Antibody Fv variants against a bacterial toxin

Target, a bacterial toxin: MQTSPAIPRREDNPCPSPIAAWQQLMTYLLEKHYGLMLNDTPFCEENVIQEHIDAGITLVNAVNFLVEKYELVRIDRDGFNWQEQSPFLTAVDVLRARRATGLLKA

Starting Fv, heavy (H:) and light (L:) variable domains: VH: QVQLVQSGAEVKKPGASVKVSCKASGYNFELFAINWMRQAPGQGLEWMGWILAKLGKTTYADKFQGRVTFTLDTSISTAYMELSRLRSDDTAVYYCAREPANLFSPFAYWGQGTLVTVSS VL: DVVMTQSPLSLPVTLGQPASISCRSSQSLLDSDGFTWLHWYLQKPGQSPQLLIYLASNRASGVPDRFSGSGSGTDFTLKISRVEAEDVGVYYCMQSLQTPPTFGQGTKLEIK

Co-folded model of the target and the binder:
């Protein structure tokens, strides 16, 4: 079975808008840490993201509001003391996400 | 436009159960929690808990744990609250409410309320 | 549970005059990120509650600018700069920092 060629690089594309940057980062963070798709949350709607940005809410605050409100549990925290571990994202998690998605300036 | 339309008033005897419906429209029903509140005559509002279809999560206020059940029928975008072993002090207007799209505002969209009267 | 205490419980006001409603919480409503989880609702006669103010001082969509909220920590105030006839109803403060969210007992605003 043949595979498709690799997807073209984005080196020549303009920097993503703030909403697009949030979508990429939230997609990464939600999938990696909670096993959720962006479409499983209200953040799939651009106006929801825009309302948070307009209110001065950081991306980490917005995800953590969801984590607290819906009592989400991290899927990436194994080990014998998982019950004592915080369910919330940290600034380090977001920095790693920015690096992984190529959004270090966003 | 977000709308929540509740079932009509009910009169029940002590010991019975009541099931109030809340039909939602104007949004993706599965993505937003439905909260339930009640307001006894001449009293303030009291939170009963919430249910969210997409994540399969339900939370009940401790006061109602064991007597209240929240359910959903996503095919008709309807939430239900069933309260069992009714007492006269359960007489109240029951409201469903939805959170706004943003996650930092509280309940912004409310049903019209359903009066439940418990009397012998 | 966080207890929310409002004063006054009854507030007769002359049309066009200012009104002020106080709310006190039994615990601070300020979170570690600097957000204050205090909100104000109006329940007009025969209607469901409607959100007026969220996070202590932000007006909800469609709420006139004569409504303003202020305060922090445990002491909060809702002000109406000029009372209009449609402002009649019961005003509630509500906290959402701690589960369960809790409401004040209400302040009934009436035109005298």

All structures here were generated by a model, and the effects on binding were predicted from them rather than measured.

H:Leu55Trp gave a poorer predicted binder than the starting Fv, which remained the template. The CDR-H2 leucine had rested against the toxin's Tyr70 (toxin residues carry no prefix, and each chain is numbered sequentially). The variant could not be placed reliably, so its contacts were unknown, but the indole may have been too bulky to lie beside that ring.

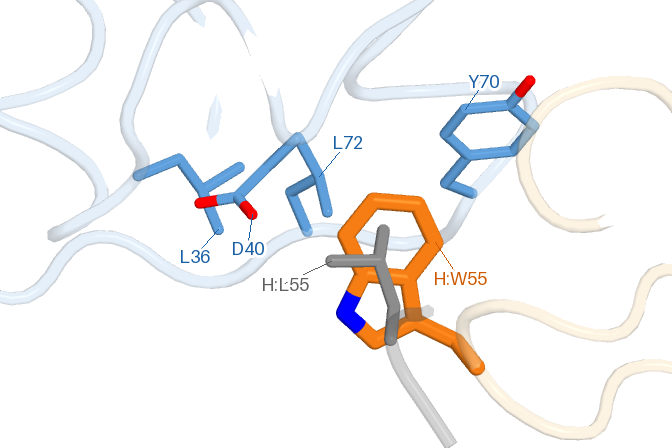
H:Leu55Trp near Leu36, Asp40, Tyr70 and Leu72, with the old side chain gray, the new one orange and toxin residues blue. Each close-up shows one of several predicted models, with close polar atoms joined by dashes; only those that persist from model to model count as bonds in the text.

With H:Leu103Val and H:Phe104His, the modelled interaction got much weaker. In CDR-H3, the leucine had touched Phe43, Phe65 and Leu66 and made a backbone hydrogen bond to His52, while the phenylalanine lay against Glu51, His52, Ala55, Ile57 and Phe65. No dependable pose emerged. A shorter branch and a polar ring probably covered this largely hydrophobic surface poorly.

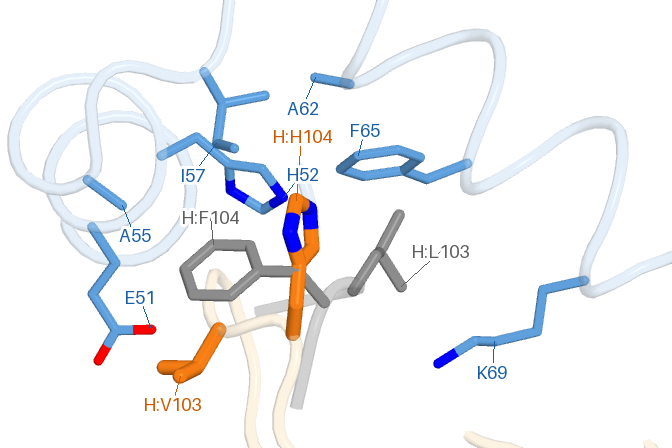
H:Leu103Val and H:Phe104His laid onto the template's pose, near His52, Ile57 and Phe65.

The pair H:Lys54Ile and H:Thr59Glu was predicted to be damaging. The lysine had formed a salt bridge with Asp40, whereas the threonine had no consistent partner. The new binding mode was uncertain, but isoleucine cannot pair with a carboxylate, which offered one plausible cause.

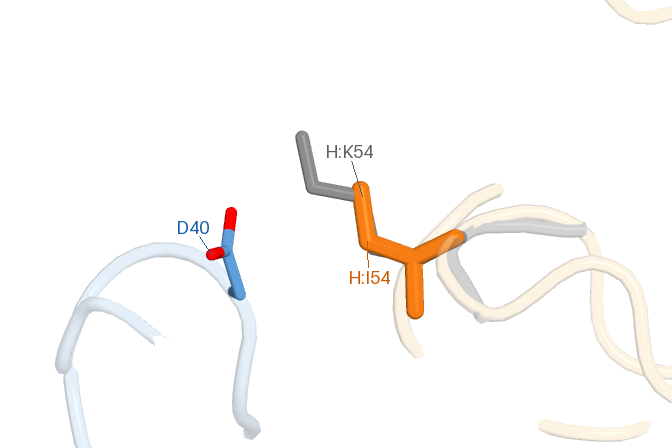
H:Lys54Ile beside Asp40.

H:Gly56Arg produced a better predicted binder and became the template. Neither glycine nor arginine kept up a contact with the toxin from this CDR-H2 position, although the backbone of H:Leu31 gained a hydrogen bond to Tyr70. Any benefit was presumably indirect, perhaps through loop shape or overall charge.

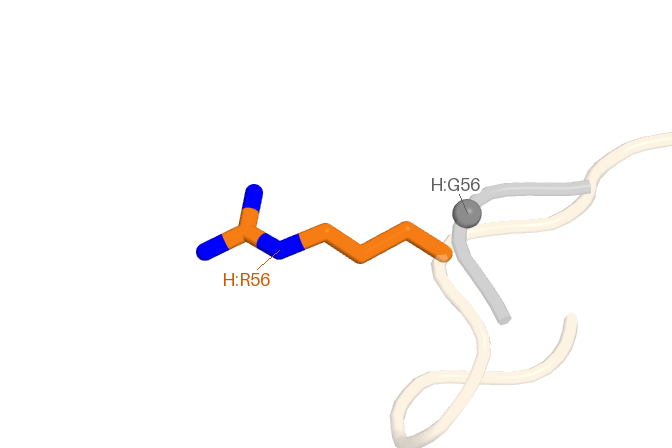
H:Gly56Arg, with no toxin residue close enough to be drawn.

Combining H:Glu99Asp with H:Phe104Tyr weakened the modelled interaction. The shorter aspartate kept the salt bridge to Lys69 but lost the glutamate's packing against Lys69 and Tyr70 and its hydrogen bond to Tyr70. The new tyrosine bonded to the backbone of Asn61 and left Ala55. Elsewhere, hydrogen bonds from H:Leu31, H:Lys57 and H:Leu103 disappeared, and new packing by H:Asn102 and L:Tyr54 apparently did not compensate.

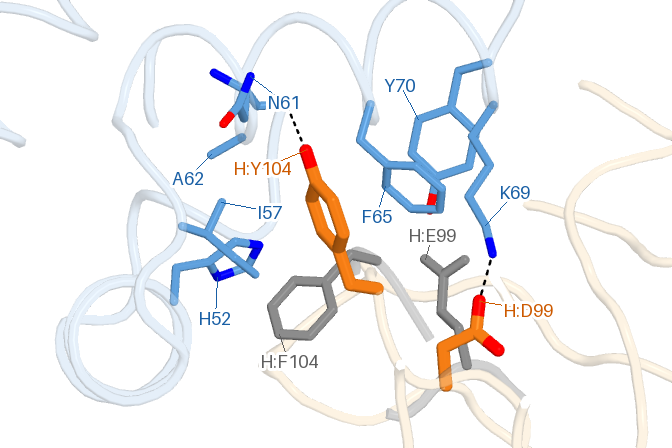
H:Glu99Asp and H:Phe104Tyr with His52, Asn61, Phe65, Lys69 and Tyr70.

The variant carrying H:Leu31Thr and H:Phe32Met was a poorer predicted binder. Both CDR-H1 positions kept their partners: Thr41, Pro42 and Tyr70 for the first, and Pro42 for the second. H:Glu99 lost its hydrogen bond to Tyr70, but otherwise the contacts explained little. Leucine and an aromatic ring may simply have fitted around the proline more snugly.

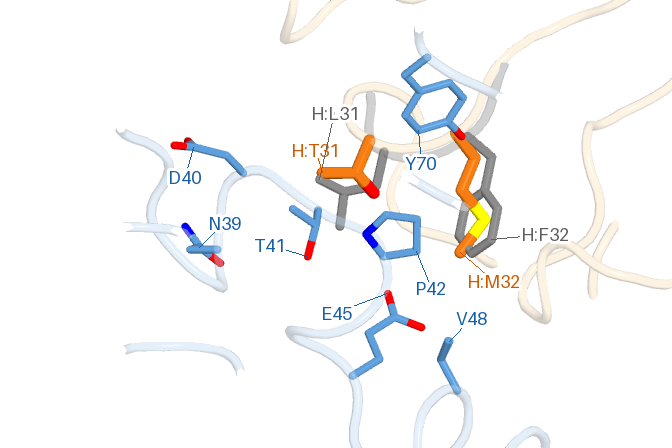
H:Leu31Thr and H:Phe32Met around Thr41, Pro42 and Tyr70.

H:Ala33Glu together with H:Glu99Leu made the modelled interaction much stronger, and both joined H:Arg56 in the template. The alanine had only grazed Tyr70, whereas H:Glu33 formed a salt bridge with Lys69 and a hydrogen bond with Tyr70. It thus took over the polar role of H:Glu99, whose replacement scarcely reached Lys69. H:Trp50 gained contact with Lys69 and H:Phe104 exchanged Ala55 for Asn61, while the hydrogen bonds from H:Leu31 to Tyr70 and H:Lys57 to Glu71 were lost. The carboxylate seemed better placed in CDR-H1, although neither substitution was tested alone.

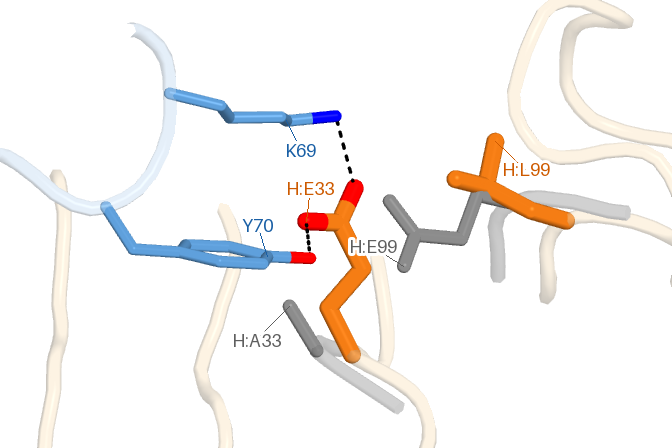
H:Ala33Glu and H:Glu99Leu beside Lys69 and Tyr70.

H:Glu33Ala with H:Leu103Val was predicted to be severely damaging, and the complex had no trustworthy pose. With leucine now at H:99, removing H:Glu33 left neither position with an acid for Lys69. Valine also shortened a side chain that had reached Pro42, Phe43, His52 and Phe65, so polar and hydrophobic contacts probably suffered together.

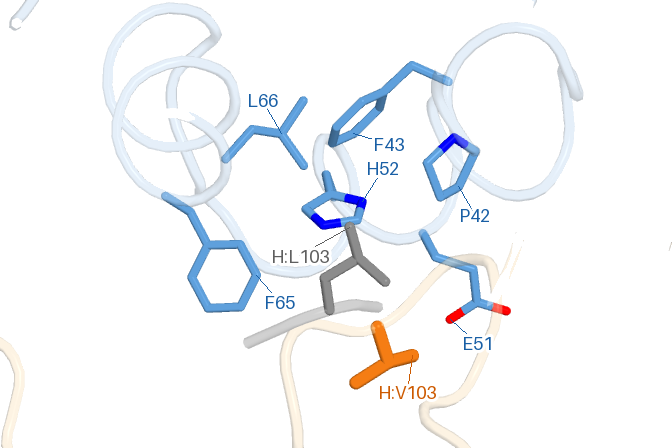
H:Leu103Val laid onto the template's pose, near Pro42, Phe43, His52 and Phe65.

H:Leu99Gln and H:Phe104Ile yielded a much poorer predicted binder. The glutamine only brushed Lys69 and Tyr70. Isoleucine retained Ile57 and Phe65 but gave up the ring's contacts with His52, Asn61 and Ala62. Next door, H:Leu103 lost Phe65 and its hydrogen bond to His52, although L:Phe35 picked up Phe65. This suggested that H:Phe104 also helped to seat its neighbour.

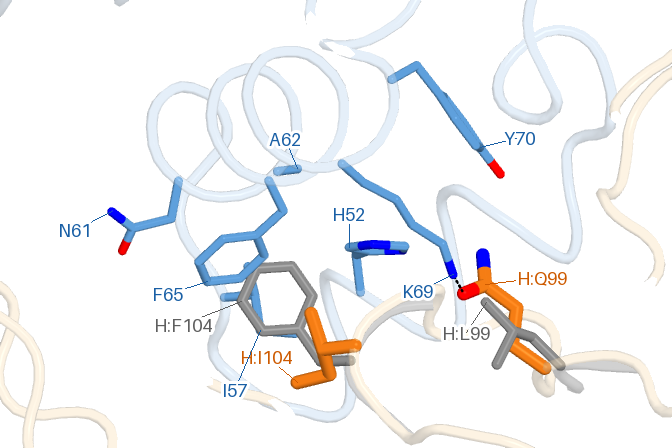
H:Leu99Gln and H:Phe104Ile with His52, Ile57, Phe65, Lys69 and Tyr70.

In CDR-L1, L:Asp33Asn was predicted to be tolerated, with essentially no change, and the template stayed as it was. Both side chains made only glancing contact with Asn61, so the charge at this edge of the interface appeared to matter little.

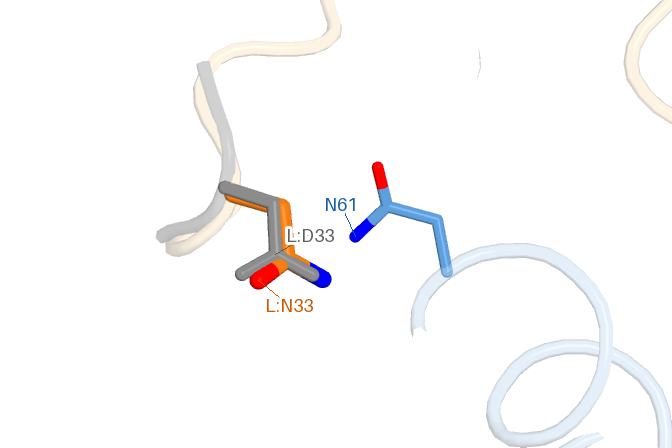
L:Asp33Asn beside Asn61.

The modelled interaction became far weaker with H:Asn28Tyr and H:Phe32Glu. The asparagine had been just within reach of Glu45, and the phenylalanine had leaned on Pro42. The variant's placement was unreliable, but trading that ring for an acid near Glu45 could have cost packing and added repulsion. The tyrosine's share was unknown.

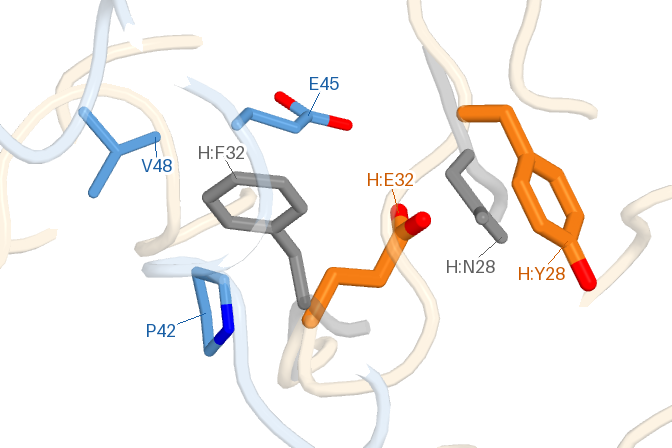
H:Asn28Tyr and H:Phe32Glu laid onto the template's pose, near Pro42, Glu45 and Val48.

H:Leu55Lys plus H:Lys57His made a far poorer predicted binder. Both original residues had engaged Tyr70, the leucine by packing and the lysine through a hydrogen bond to its backbone. No convincing complex was obtained. A charged group at H:55 and a shorter donor at H:57 may have loosened this hold on the tyrosine.

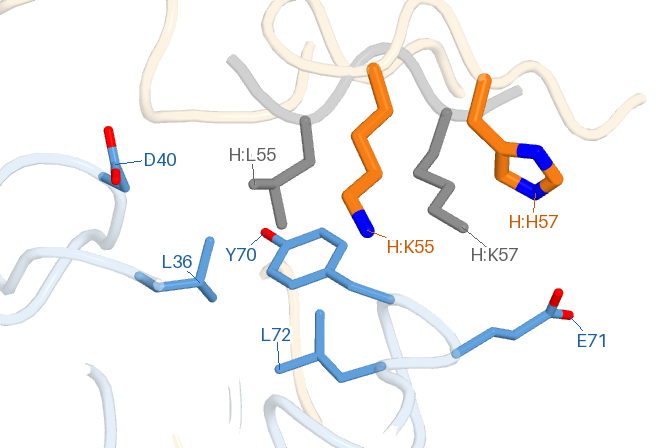
H:Leu55Lys and H:Lys57His near Tyr70, Glu71 and Leu72.

On its own, H:Lys57Glu was predicted to be highly damaging and left the pose uncertain. Glutamate cannot donate the hydrogen bond that lysine had made to the Tyr70 backbone, and it would bring a negative charge close to Glu71. Either effect could have contributed.

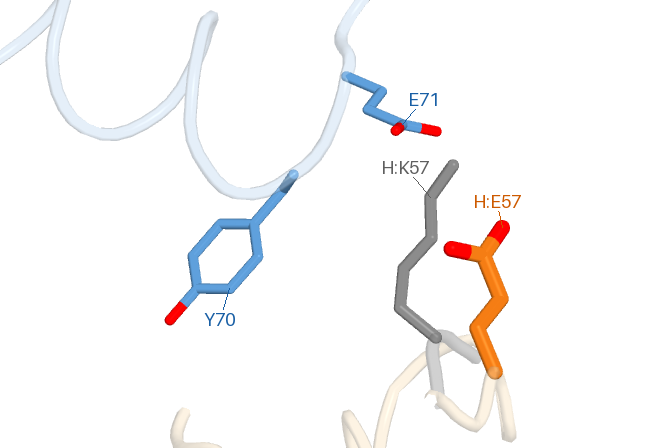
H:Lys57Glu laid onto the template's pose, beside Tyr70 and Glu71.

H:Leu103Val and H:Phe104Val greatly weakened the modelled interaction. The original pair had shared His52 and Phe65, with the leucine extending to Phe43 and the ring to Ile57. The variant found no reliable placement, probably because two small, β-branched side chains could not span that surface.

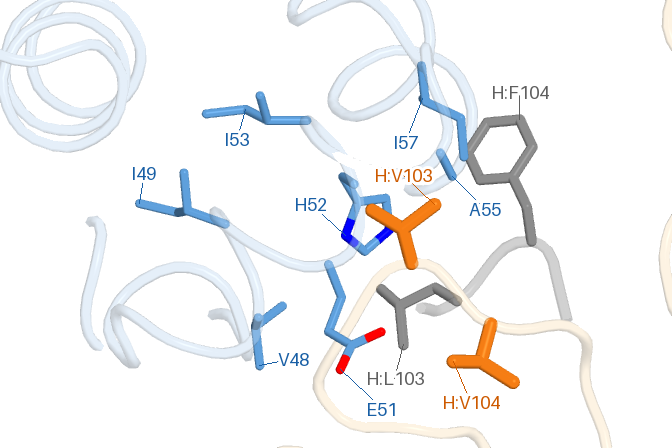
H:Leu103Val and H:Phe104Val laid onto the template's pose, near Glu51, His52, Ala55 and Ile57.

Pairing H:Asn28Lys with H:Leu103Ile gave a much poorer predicted binder whose contacts could not be trusted. The asparagine had been marginal at Glu45, while the leucine was central to the hydrophobic patch. Isoleucine matches leucine in size but branches closer to the backbone, so shape may have mattered at H:103, although the lysine could not be ruled out.

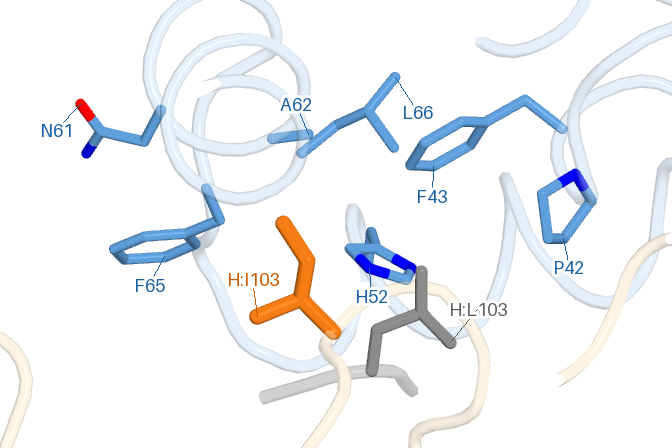
H:Leu103Ile among Pro42, Phe43, His52 and Phe65.

H:Ala101Tyr with H:Phe104Leu was predicted to be very damaging. The alanine had sat against Val48 and Glu51, where there may have been little room for tyrosine, and leucine lacked the flat ring that had stretched from His52 to Phe65. Without a credible pose, both explanations remained tentative.

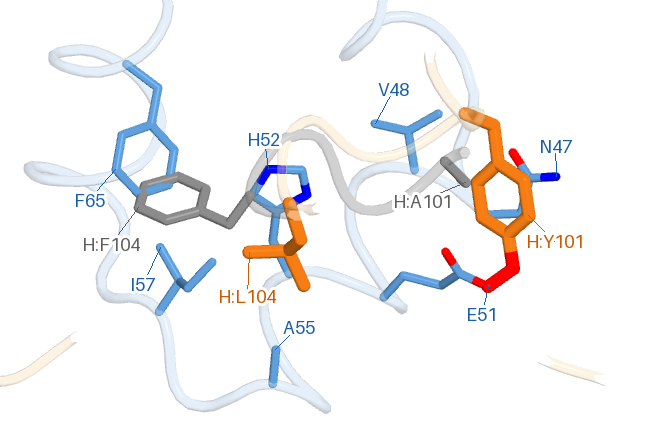
H:Ala101Tyr and H:Phe104Leu near Val48, Glu51, His52 and Phe65.

After H:Phe32Tyr and H:Ala101Trp, the modelled interaction was much weaker. The tyrosine kept Pro42 and added a hydrogen bond to Glu45, but the tryptophan held no steady contact, forfeiting Val48 and Glu51. This again suggested that H:101 had space only for a small residue.

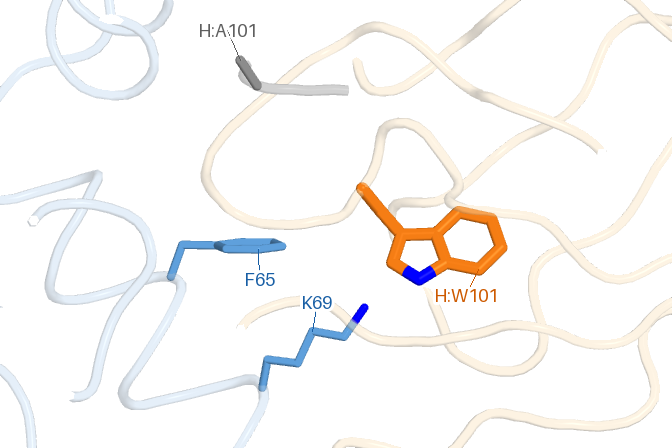
H:Ala101Trp with Phe65 and Lys69, the template laid onto the variant's pose.

H:Pro106Gly combined with L:Asp33Asn was predicted to be advantageous, and both were kept. Neither proline nor glycine at H:106 had a lasting toxin contact, and the asparagine still only skimmed Asn61. H:Glu33 gained packing against Lys69, while H:Leu31 lost contact with Asp40. Because L:Asp33Asn alone had been neutral, the gain probably depended on the glycine, which may have let CDR-H3 settle differently.

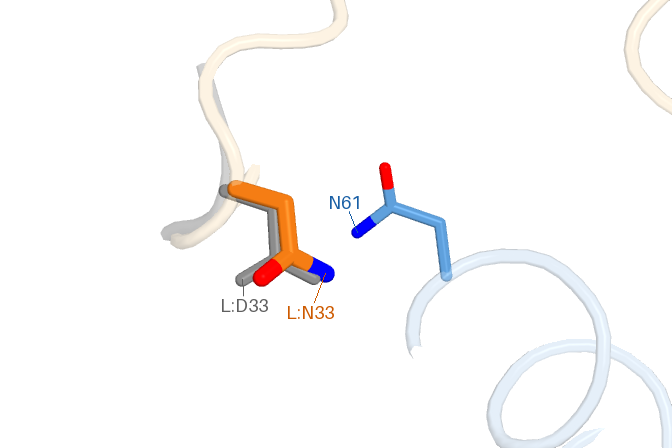
L:Asp33Asn next to Asn61.

That variant was the best overall and a far better predicted binder than the start, with a confidently modelled interface. It carried H:Ala33Glu, H:Gly56Arg, H:Glu99Leu, H:Pro106Gly and L:Asp33Asn.

Final Fv: VH: QVQLVQSGAEVKKPGASVKVSCKASGYNFELFEINWMRQAPGQGLEWMGWILAKLRKTTYADKFQGRVTFTLDTSISTAYMELSRLRSDDTAVYYCARLPANLFSGFAYWGQGTLVTVSS VL: DVVMTQSPLSLPVTLGQPASISCRSSQSLLDSNGFTWLHWYLQKPGQSPQLLIYLASNRASGVPDRFSGSGSGTDFTLKISRVEAEDVGVYYCMQSLQTPPTFGQGTKLEIK

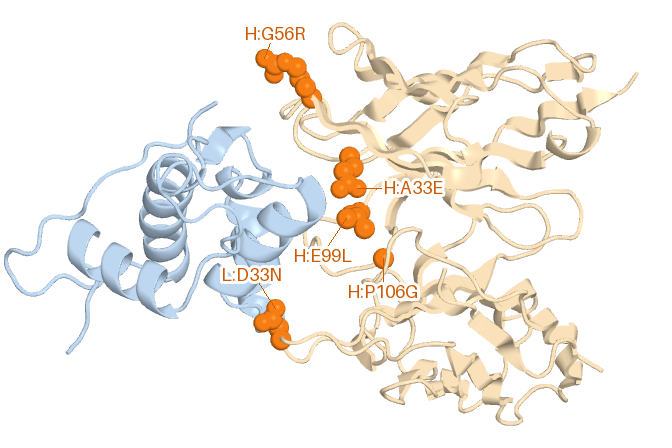
The whole final complex, with the toxin pale blue, the Fv pale orange and side chains that differ from the start as orange spheres.

Overall, the predictions favored a binder that covered the hydrophobic surface around Phe43, His52, Ile57 and Phe65 with H:Leu103 and H:Phe104, flanked by L:Phe35, L:Trp37 and a small H:Ala101. At Lys69 and Tyr70 they favored glutamate at H:33 paired with leucine at H:99, nonpolar packing from H:Trp50, H:Leu52 and H:Leu55, and a lysine donor at H:57. The stretch from Asp40 to Pro42 was best served by H:Lys54, H:Leu31 and H:Phe32, while H:Arg56 and H:Gly106 seemed to help indirectly. They disfavored tryptophan at H:55 and an acid at H:57. On the less direct evidence of paired substitutions, they also disfavored β-branching at H:103, smaller or more polar residues at H:104, large rings at H:101 and an acid at H:32.